Designing a nanobody against a Bacillus LXG domain-containing protein

The target is an LXG domain-containing protein from Bacillus.

Target sequence: MNAKLSEYGKYLQNMGSILIKLSDEIVFLSNSSGEDTHQKLVAYTKNFDENLKGLKTTKPPNIILEEHSILIHGLNEMSNAFQHMINSIDYTENNFNVDEYNVSLSIINKNKNSLLNTVEQILNKIIHSLF

Starting nanobody, numbered sequentially along the chain: QVQLVESGGGLVQPGGSLRLSCVASGFTFSDDYMNWFRQAPGKEREFVAGVGYSESSTYYADSVKGRFTVSRDDAKNTVYLQMNSLKPEDTGVYYCKRNKKYSAPGLWGQGTQVTVSS

Structure prediction before any mutation:
Amino acid sequence: MNAKLSEYGKYLQNMGSILIKLSDEIVFLSNSSGEDTHQKLVAYTKNFDENLKGLKTTKPPNIILEEHSILIHGLNEMSNAFQHMINSIDYTENNFNVDEYNVSLSIINKNKNSLLNTVEQILNKIIHSLF
Amino acid sequence: QVQLVESGGGLVQPGGSLRLSCVASGFTFSDDYMNWFRQAPGKEREFVAGVGYSESSTYYADSVKGRFTVSRDDAKNTVYLQMNSLKPEDTGVYYCKRNKKYSAPGLWGQGTQVTVSS
Repeated sequence: MNAKLSEYGKYLQNMGSILIKLSDEIVFLSNSSGEDTHQKLVAYTKNFDENLKGLKTTKPPNIILEEHSILIHGLNEMSNAFQHMINSIDYTENNFNVDEYNVSLSIINKNKNSLLNTVEQILNKIIHSLF
Repeated sequence: QVQLVESGGGLVQPGGSLRLSCVASGFTFSDDYMNWFRQAPGKEREFVAGVGYSESSTYYADSVKGRFTVSRDDAKNTVYLQMNSLKPEDTGVYYCKRNKKYSAPGLWGQGTQVTVSS
């Protein structure tokens, strides 16, 4: 219908998919601290941040302005946590900071389900408003 | 020349406060993640606190939550660590570390000594 609404919905659906895959990606990371693990984490984080940027720069429908603000805050916290996880892996020195890794995991685990619920709430409001 | 310089360390009694500064030169903060680490003699360097770029997101080790506050002032190219209710176990050399977004290698400062003793 509206090109801006379709664009927002695309980023939102992509973000939902990224968040659903998070547990699988984190399990892979917990088994290694080498360059391959770092590269996978960076690739995941870049994809997350690209969709976060899309959500930030695309005007949300007026009916979800509050939910959008909550979503953006939570996603920014997740992005920061992913970067702290990247920082914990220094494969060039063959070093791993377990404290920084565990703090980032705590933030990720605390926020994942709340964010998925917020994405669902926004989608439901948008769909309901079309009918 | 790109570097980080920490300052504000010193000798303080238990329960006291110190404010550490980390000034960046040779680059301007942008997508940088700024972290504080500390190292006691004979121990490994441990994470203390961190602050993300533009969103002012902060991150703390459990041992310092509620006592320490990290902040950044991008206009001054400076990161701060406010340390309250200091304990002898907080003694160590405090290091500032910068990681560029999506980068594994970090840039380390030279450190500033904090000694908490009565």

All structures and outcomes here are computer predictions, and none has been checked by experiment.

The starting nanobody is the first template. Its Tyr33 in CDR1 rests against target Asn80 and Gln83, and its Ala104 in CDR3 against target His38 and Tyr91. What happens with Tyr33→Asp and Ala104→Lys?

Result: Predicted affinity decreases sharply, and no reliable pose emerges. Losing an aromatic surface or putting a charge into Ala104's niche could each be responsible.

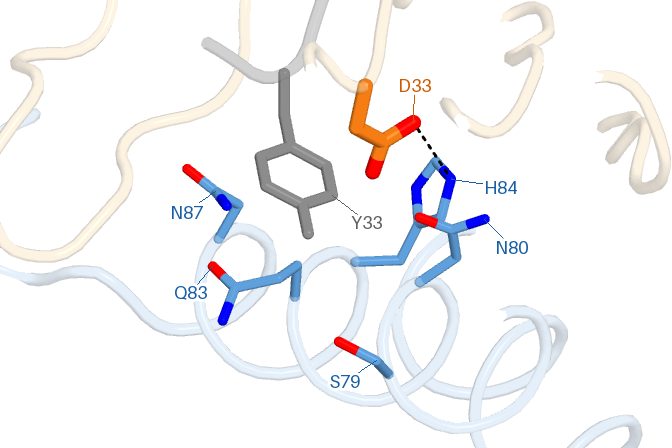
Tyr33→Asp near target Asn80, Gln83 and His84, with the old side chain gray, the new one orange and target residues blue. Each close-up shows one of several predicted models, with close polar atoms joined by dashes; the text goes by what most predictions agree on, which may be fewer bonds.

In CDR3, Lys101 forms a salt bridge with target Asp49. Tyr102 lies across target Val42, Thr45, Lys46 and Asp49, hydrogen-bonding to Asp49 and, through its backbone, to Gln83. What do Lys101→Ser and Tyr102→Asn do?

Result: There is a large decrease in predicted affinity, with the binding position uncertain. Short, neutral side chains probably replace neither the charge pairing nor the ring's packing.

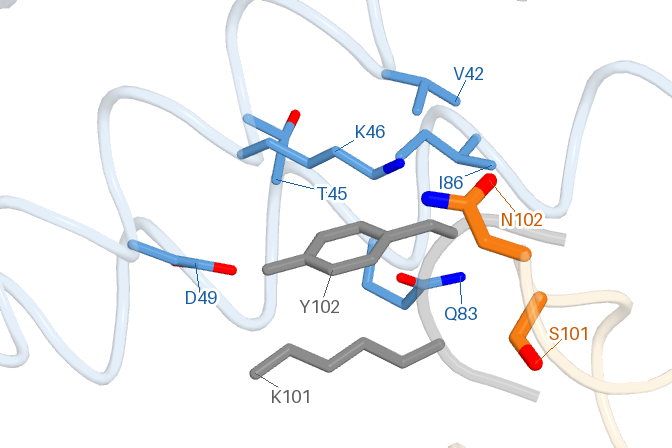
Lys101→Ser and Tyr102→Asn, laid onto the template's pose, near target Val42, Lys46 and Asp49.

Asn35 in CDR1 hydrogen-bonds to target His84, while Ala104 sits against target His38 and Tyr91. How does a design with Asn35→Leu and Ala104→Ser fare?

Result: Predicted affinity is essentially unchanged, and the template stays. Leu35 only grazes the target, but Ser104 hydrogen-bonds to the backbone of target Ile89. Binder Phe47 and Tyr53 gain contacts, while binder Glu55 loses a hydrogen bond. Gains and losses may cancel.

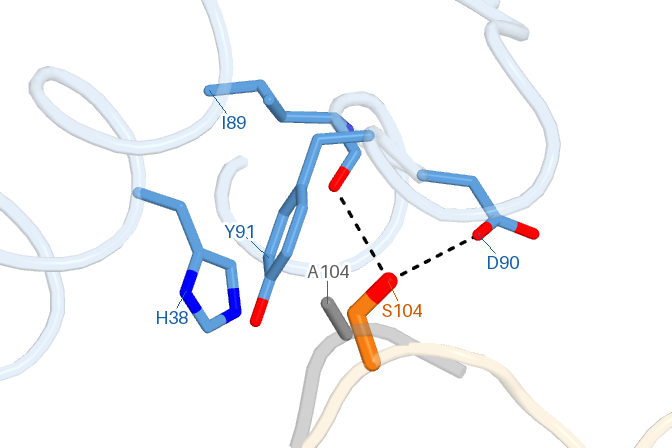
Ala104→Ser beside target His38, Ile89 and Tyr91.

Ser57 in CDR2 touches target Asn80, and Lys101 pairs with target Asp49. What follows from Ser57→Thr and Lys101→His?

Result: Predicted affinity decreases steeply, and the model settles on no clear pose. Histidine is shorter than lysine and mostly uncharged, so the salt bridge is a likely casualty, though Thr57 may also contribute.

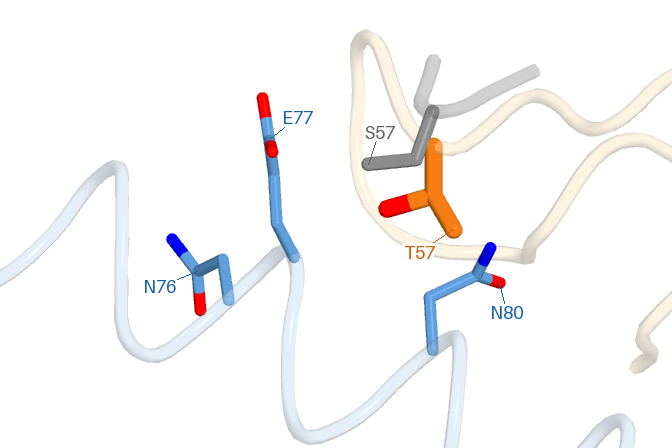
Ser57→Thr, laid onto the template's pose, near target Asn76, Glu77 and Asn80.

What does Asn35→Phe do alone, replacing the nanobody side chain that hydrogen-bonds to target His84?

Result: Predicted affinity decreases, without a dependable pose. Leucine also gave up that bond and was tolerated alongside Ser104, so the ring's bulk is the likelier problem.

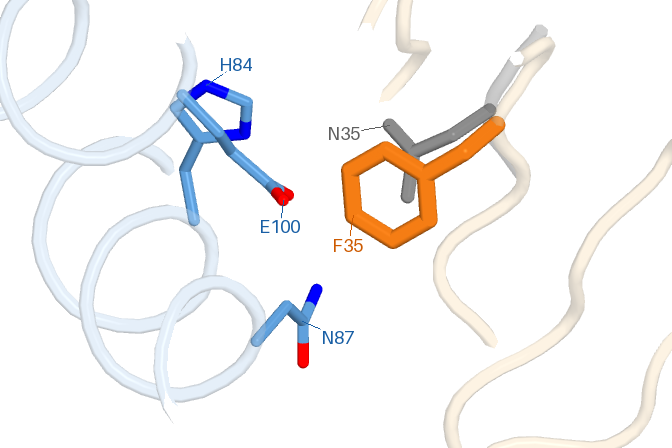
Asn35→Phe near target His84, Asn87 and Glu100.

Lys100 in CDR3 just brushes target Gln83, and Ala104 contacts target His38 and Tyr91. What is the effect of Lys100→Asn with Ala104→Ser?

Result: The pose becomes uncertain and predicted affinity decreases greatly. Ser104 was tolerated in another pairing, which casts suspicion on Asn100, but Lys100's faint contact does not explain such a loss.

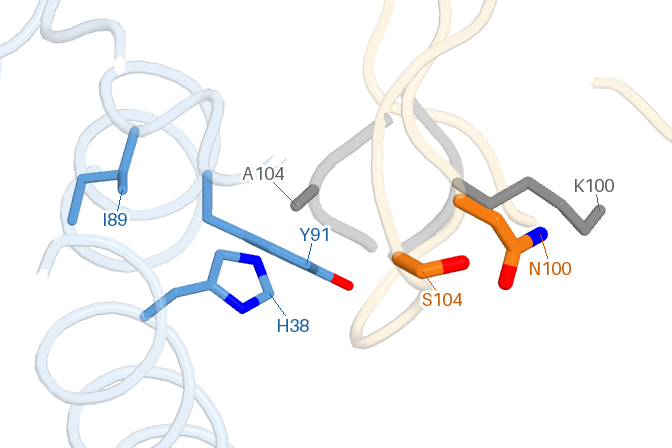
Ala104→Ser and Lys100→Asn, with target His38, Ile89 and Tyr91.

Tyr33 lies against target Asn80 and Gln83, while Tyr59 in CDR2 covers target His84, Val103, Ser104 and Ile107. How do Tyr33→Pro and Tyr59→Thr affect the design?

Result: A large decrease in predicted affinity comes with no trustworthy pose. Both changes remove broad rings from the interface, and proline may also distort the backbone.

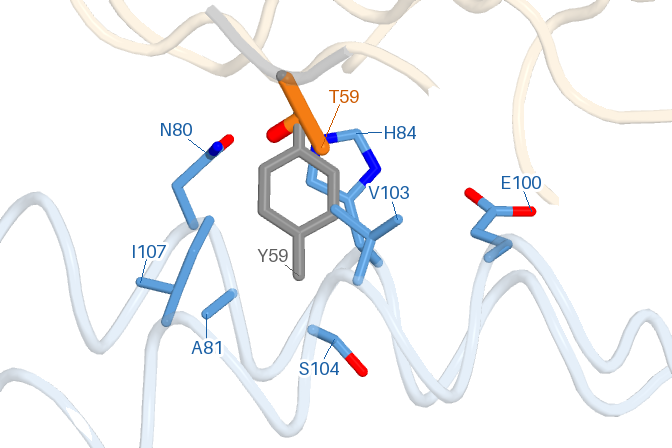
Tyr59→Thr, laid onto the template's pose, near target His84, Val103 and Ile107.

Lys97, at the base of CDR3, makes only glancing contact with target Asn87. What about Lys97→Asn?

Result: Predicted affinity decreases, and the nanobody cannot be placed with confidence. That contact explains little; lysine's length or charge may matter for the loop's shape or for attraction to acidic target residues.

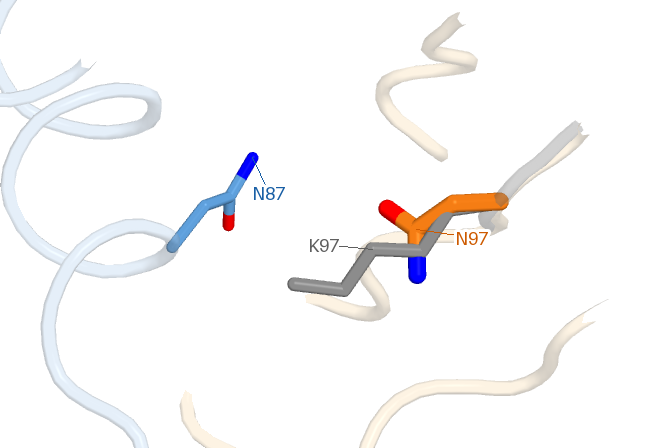
Lys97→Asn, laid onto the template's pose, near target Asn87.

Asn35 bonds to target His84, and Ala104 meets target His38 and Tyr91. What comes of Asn35→Trp with Ala104→Ile?

Result: This design also decreases predicted affinity and lacks a reliable pose. Trp35 fits the idea that rings crowd this site, leaving the effect of Ile104 unknown.

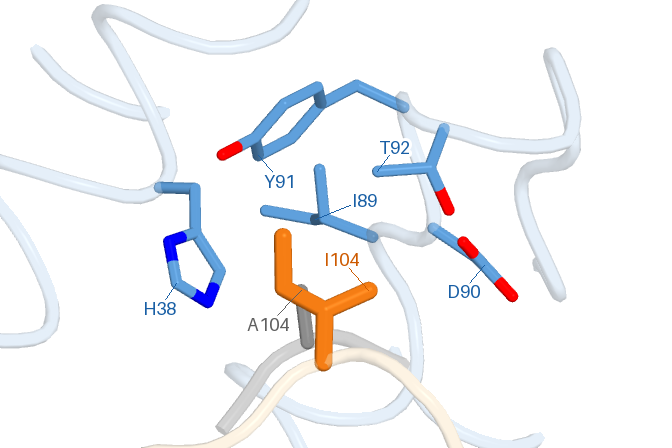
Ala104→Ile near target His38, Ile89 and Tyr91.

Ser57 touches target Asn80, and Tyr59 spans target His84, Val103, Ser104 and Ile107. What happens when Ser57→Lys accompanies Tyr59→Ser?

Result: Predicted affinity decreases sharply, and no convincing arrangement is found. Serine probably leaves the partly hydrophobic patch under Tyr59 uncovered, although Lys57 could also be a poor fit.

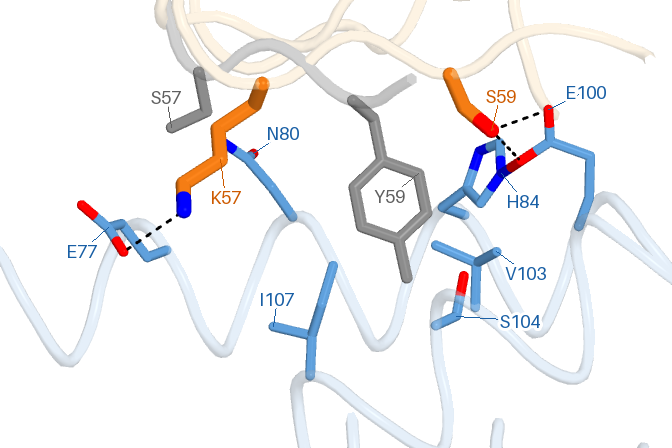
Ser57→Lys and Tyr59→Ser near target Asn80, His84, Val103 and Ile107.

Tyr102 lies along target Val42, Thr45 and Lys46 and hydrogen-bonds to Asp49 and Gln83. What does Tyr102→His do by itself?

Result: The decrease in predicted affinity is large, and the pose is unresolved. Histidine's smaller ring likely covers less of the helix and cannot reach Asp49 as tyrosine's hydroxyl does.

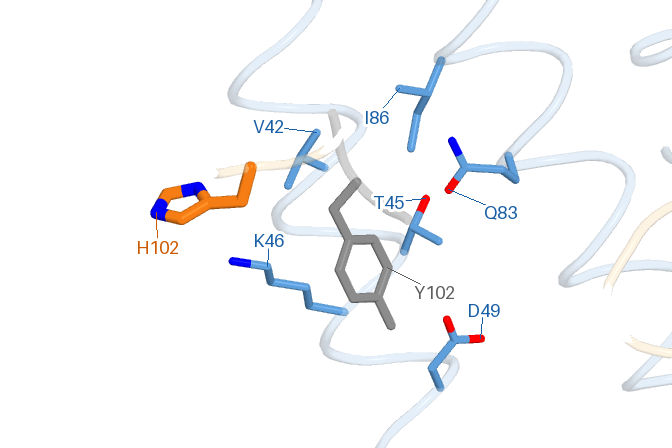
Tyr102→His, laid onto the template's pose, near target Val42, Thr45, Lys46 and Asp49.

Lys101 pairs with target Asp49, and Pro105 in CDR3 skims target Thr92. How do Lys101→Arg and Pro105→Arg fare?

Result: Predicted affinity increases, and both changes enter the template. Arg101 keeps the salt bridge, and Arg105 hydrogen-bonds to target Thr92. Binder Tyr33 and Phe47 also engage target His84, and Tyr53's backbone bonds to target Asn80. Arginine's reach and hydrogen-bond donors may suit both sites, but their contributions cannot be separated.

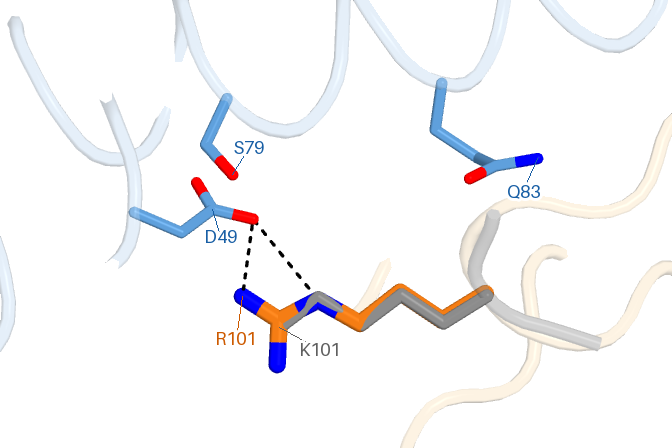
Lys101→Arg near target Asp49, Ser79 and Gln83.

In the new template, Tyr102 retains its packing and its bonds to target Asp49 and Gln83, and Arg105 bonds to target Thr92. What do Tyr102→Phe and Arg105→Lys bring?

Result: Predicted affinity decreases greatly, with no well-defined pose. Phenylalanine keeps the ring but lacks the hydroxyl, suggesting that the bond to Asp49 matters. Lys105 may share the blame.

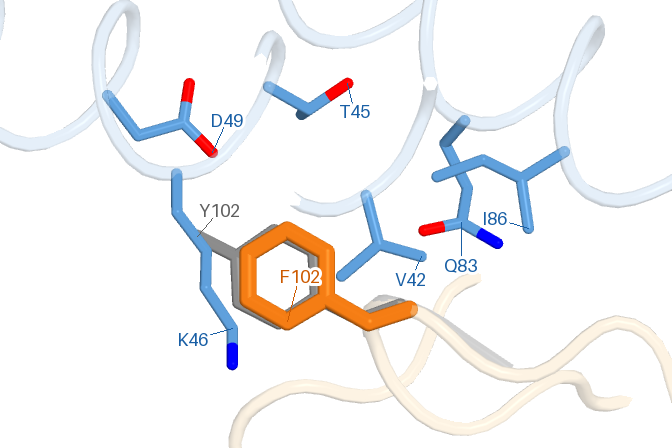
Tyr102→Phe near target Val42, Lys46 and Asp49.

Asn99 in CDR3 rests on target Asn87 and hydrogen-bonds to it, while Arg105 bonds to target Thr92. What is the effect of Asn99→Gly and Arg105→Tyr?

Result: Predicted affinity decreases. Gly99 hardly reaches Asn87, and Tyr105 lies against target Tyr91 and Thr92 without the hydrogen bond. Binder Asn35, Phe37 and Lys97 gain contacts, but binder residues 102 to 104 lose some, perhaps because glycine loosens the loop.

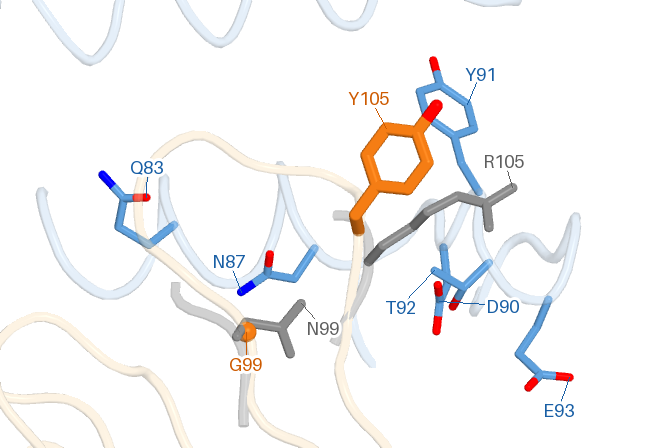
Asn99→Gly and Arg105→Tyr near target Asn87, Tyr91 and Thr92.

Tyr53 in CDR2 leans on target Asn80 and Gln83, its backbone bonding to Asn80. Gly106 in CDR3 has no lasting target contact. What follows from Tyr53→Leu and Gly106→Pro?

Result: Predicted affinity increases, making this design the template. Leu53 keeps the backbone bond, and Pro106 settles against target Asp90. Binder Lys97 now pairs with target Glu100 and bonds to the backbone of target Asn87, and Tyr102's backbone bonds to target His38. Binder Tyr33 loses contact with His84, and Asn99 loses its hydrogen bond. Proline may steady CDR3, though neither change is tried alone.

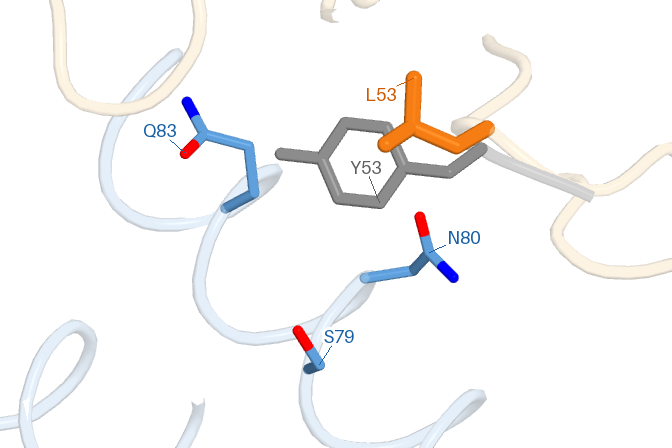
Tyr53→Leu near target Ser79, Asn80 and Gln83.

Ala104 now touches target His38, Ile89 and Tyr91, with a backbone-to-backbone hydrogen bond to Tyr91. What does Ala104→Phe do?

Result: Predicted affinity increases, and Phe104 joins the template. It keeps those contacts and also reaches target Val42 and Ile86, apparently filling a largely hydrophobic pocket that alanine left partly empty. Binder Asn99 regains its bond to target Asn87 and Phe47 meets target Val103, while Tyr102 loses its bond to His38.

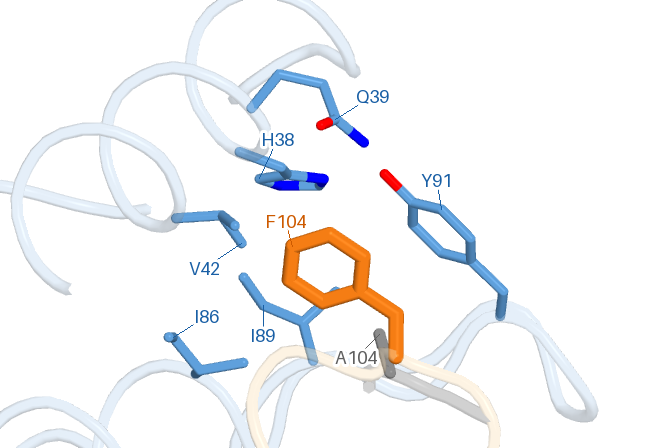
Ala104→Phe among target His38, Val42, Ile86, Ile89 and Tyr91.

Leu53 now only grazes target Asn80, while Phe104 sits among target His38, Val42, Ile86, Ile89 and Tyr91. How does Leu53→Glu with Phe104→Tyr compare?

Result: Predicted affinity holds about steady, so the template is retained. Glu53 makes no persistent contact. Tyr104 preserves the packing and adds a hydrogen bond to the backbone of target His38, and binder Trp108 touches target Glu93. The new bond may only repay the cost of removing the hydroxyl from water, or Glu53 may offset a gain.

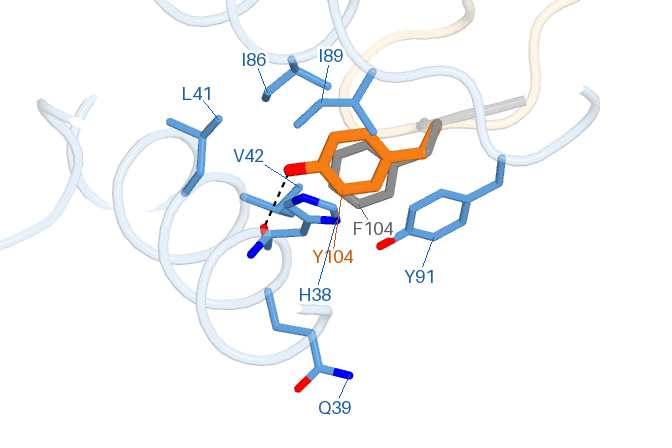
Phe104→Tyr among target His38, Val42, Ile86 and Tyr91.

Ser103 in CDR3 lightly touches target Gln83, Ile86 and Asn87. What happens with Ser103→Met?

Result: Predicted affinity decreases sharply, and the change is dropped. Met103 merely brushes target His38. Binder Phe104 gains target Thr92 but loses Val42, Asn99 loses its bond to target Asn87, and framework Arg45 loses a salt bridge with target Glu93. The longer side chain probably does not fit where serine sat and displaces the loop.

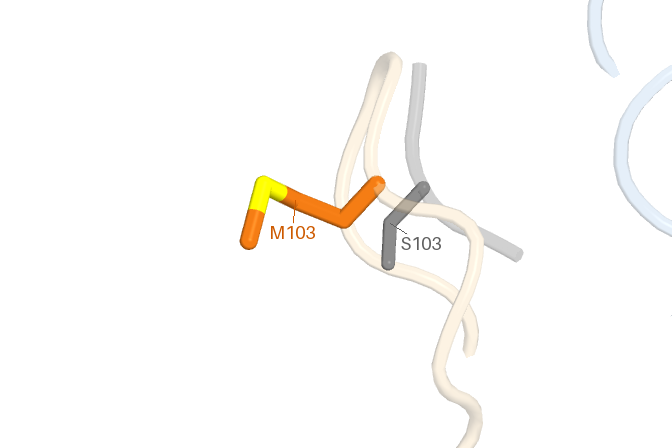
Close-up of Ser103→Met, with no target residue near enough to be drawn.

The best design overall carries Tyr53→Leu, Lys101→Arg, Ala104→Phe, Pro105→Arg and Gly106→Pro. Its predicted affinity is far above that of the starting nanobody, and its interface is modelled with confidence.

Final sequence: QVQLVESGGGLVQPGGSLRLSCVASGFTFSDDYMNWFRQAPGKEREFVAGVGLSESSTYYADSVKGRFTVSRDDAKNTVYLQMNSLKPEDTGVYYCKRNKRYSFRPLWGQGTQVTVSS

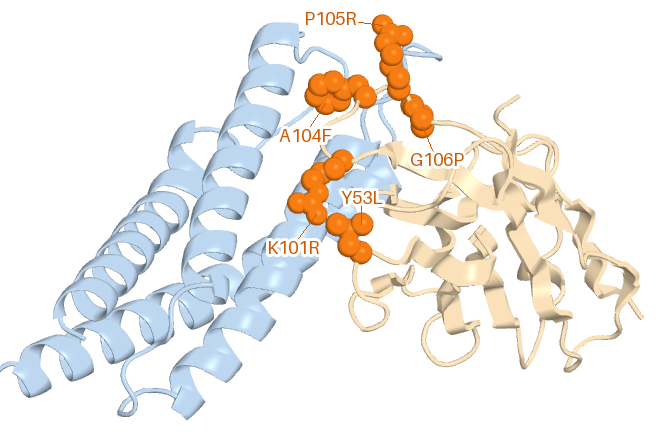
The final complex, with the target pale blue, the nanobody pale orange and side chains that differ from the start as orange spheres.

What does this target want from a binder? The predictions favor an interface centered on CDR3. They favor a long, positive side chain at 101 facing target Asp49, and tyrosine at 102 to cover target Val42, Thr45 and Lys46 while bonding to Asp49. Position 104 suits phenylalanine or tyrosine in the pocket formed by target His38, Val42, Ile86, Ile89 and Tyr91. Arg105 and Pro106, each introduced alongside another change, lie along the target loop from Asp90 to Thr92. Lys97 supplies a charge for target Glu100, and Asn99 a polar partner for target Asn87.

Outside CDR3, the predictions favor keeping Tyr33 against target Asn80 and Gln83, Tyr59 over target His84, Val103 and Ile107, and a small Ser57 beside Asn80, although these were only altered in pairs. Framework Phe37 and Phe47 add packing around target Glu100, and Arg45 pairs with target Glu93.

The predictions argue against aromatic rings at 35, a long side chain such as methionine at 103, and replacing Lys97 or Tyr102. They also suggest caution with Lys100, since a residue that hardly touches the target may still support the loop that does.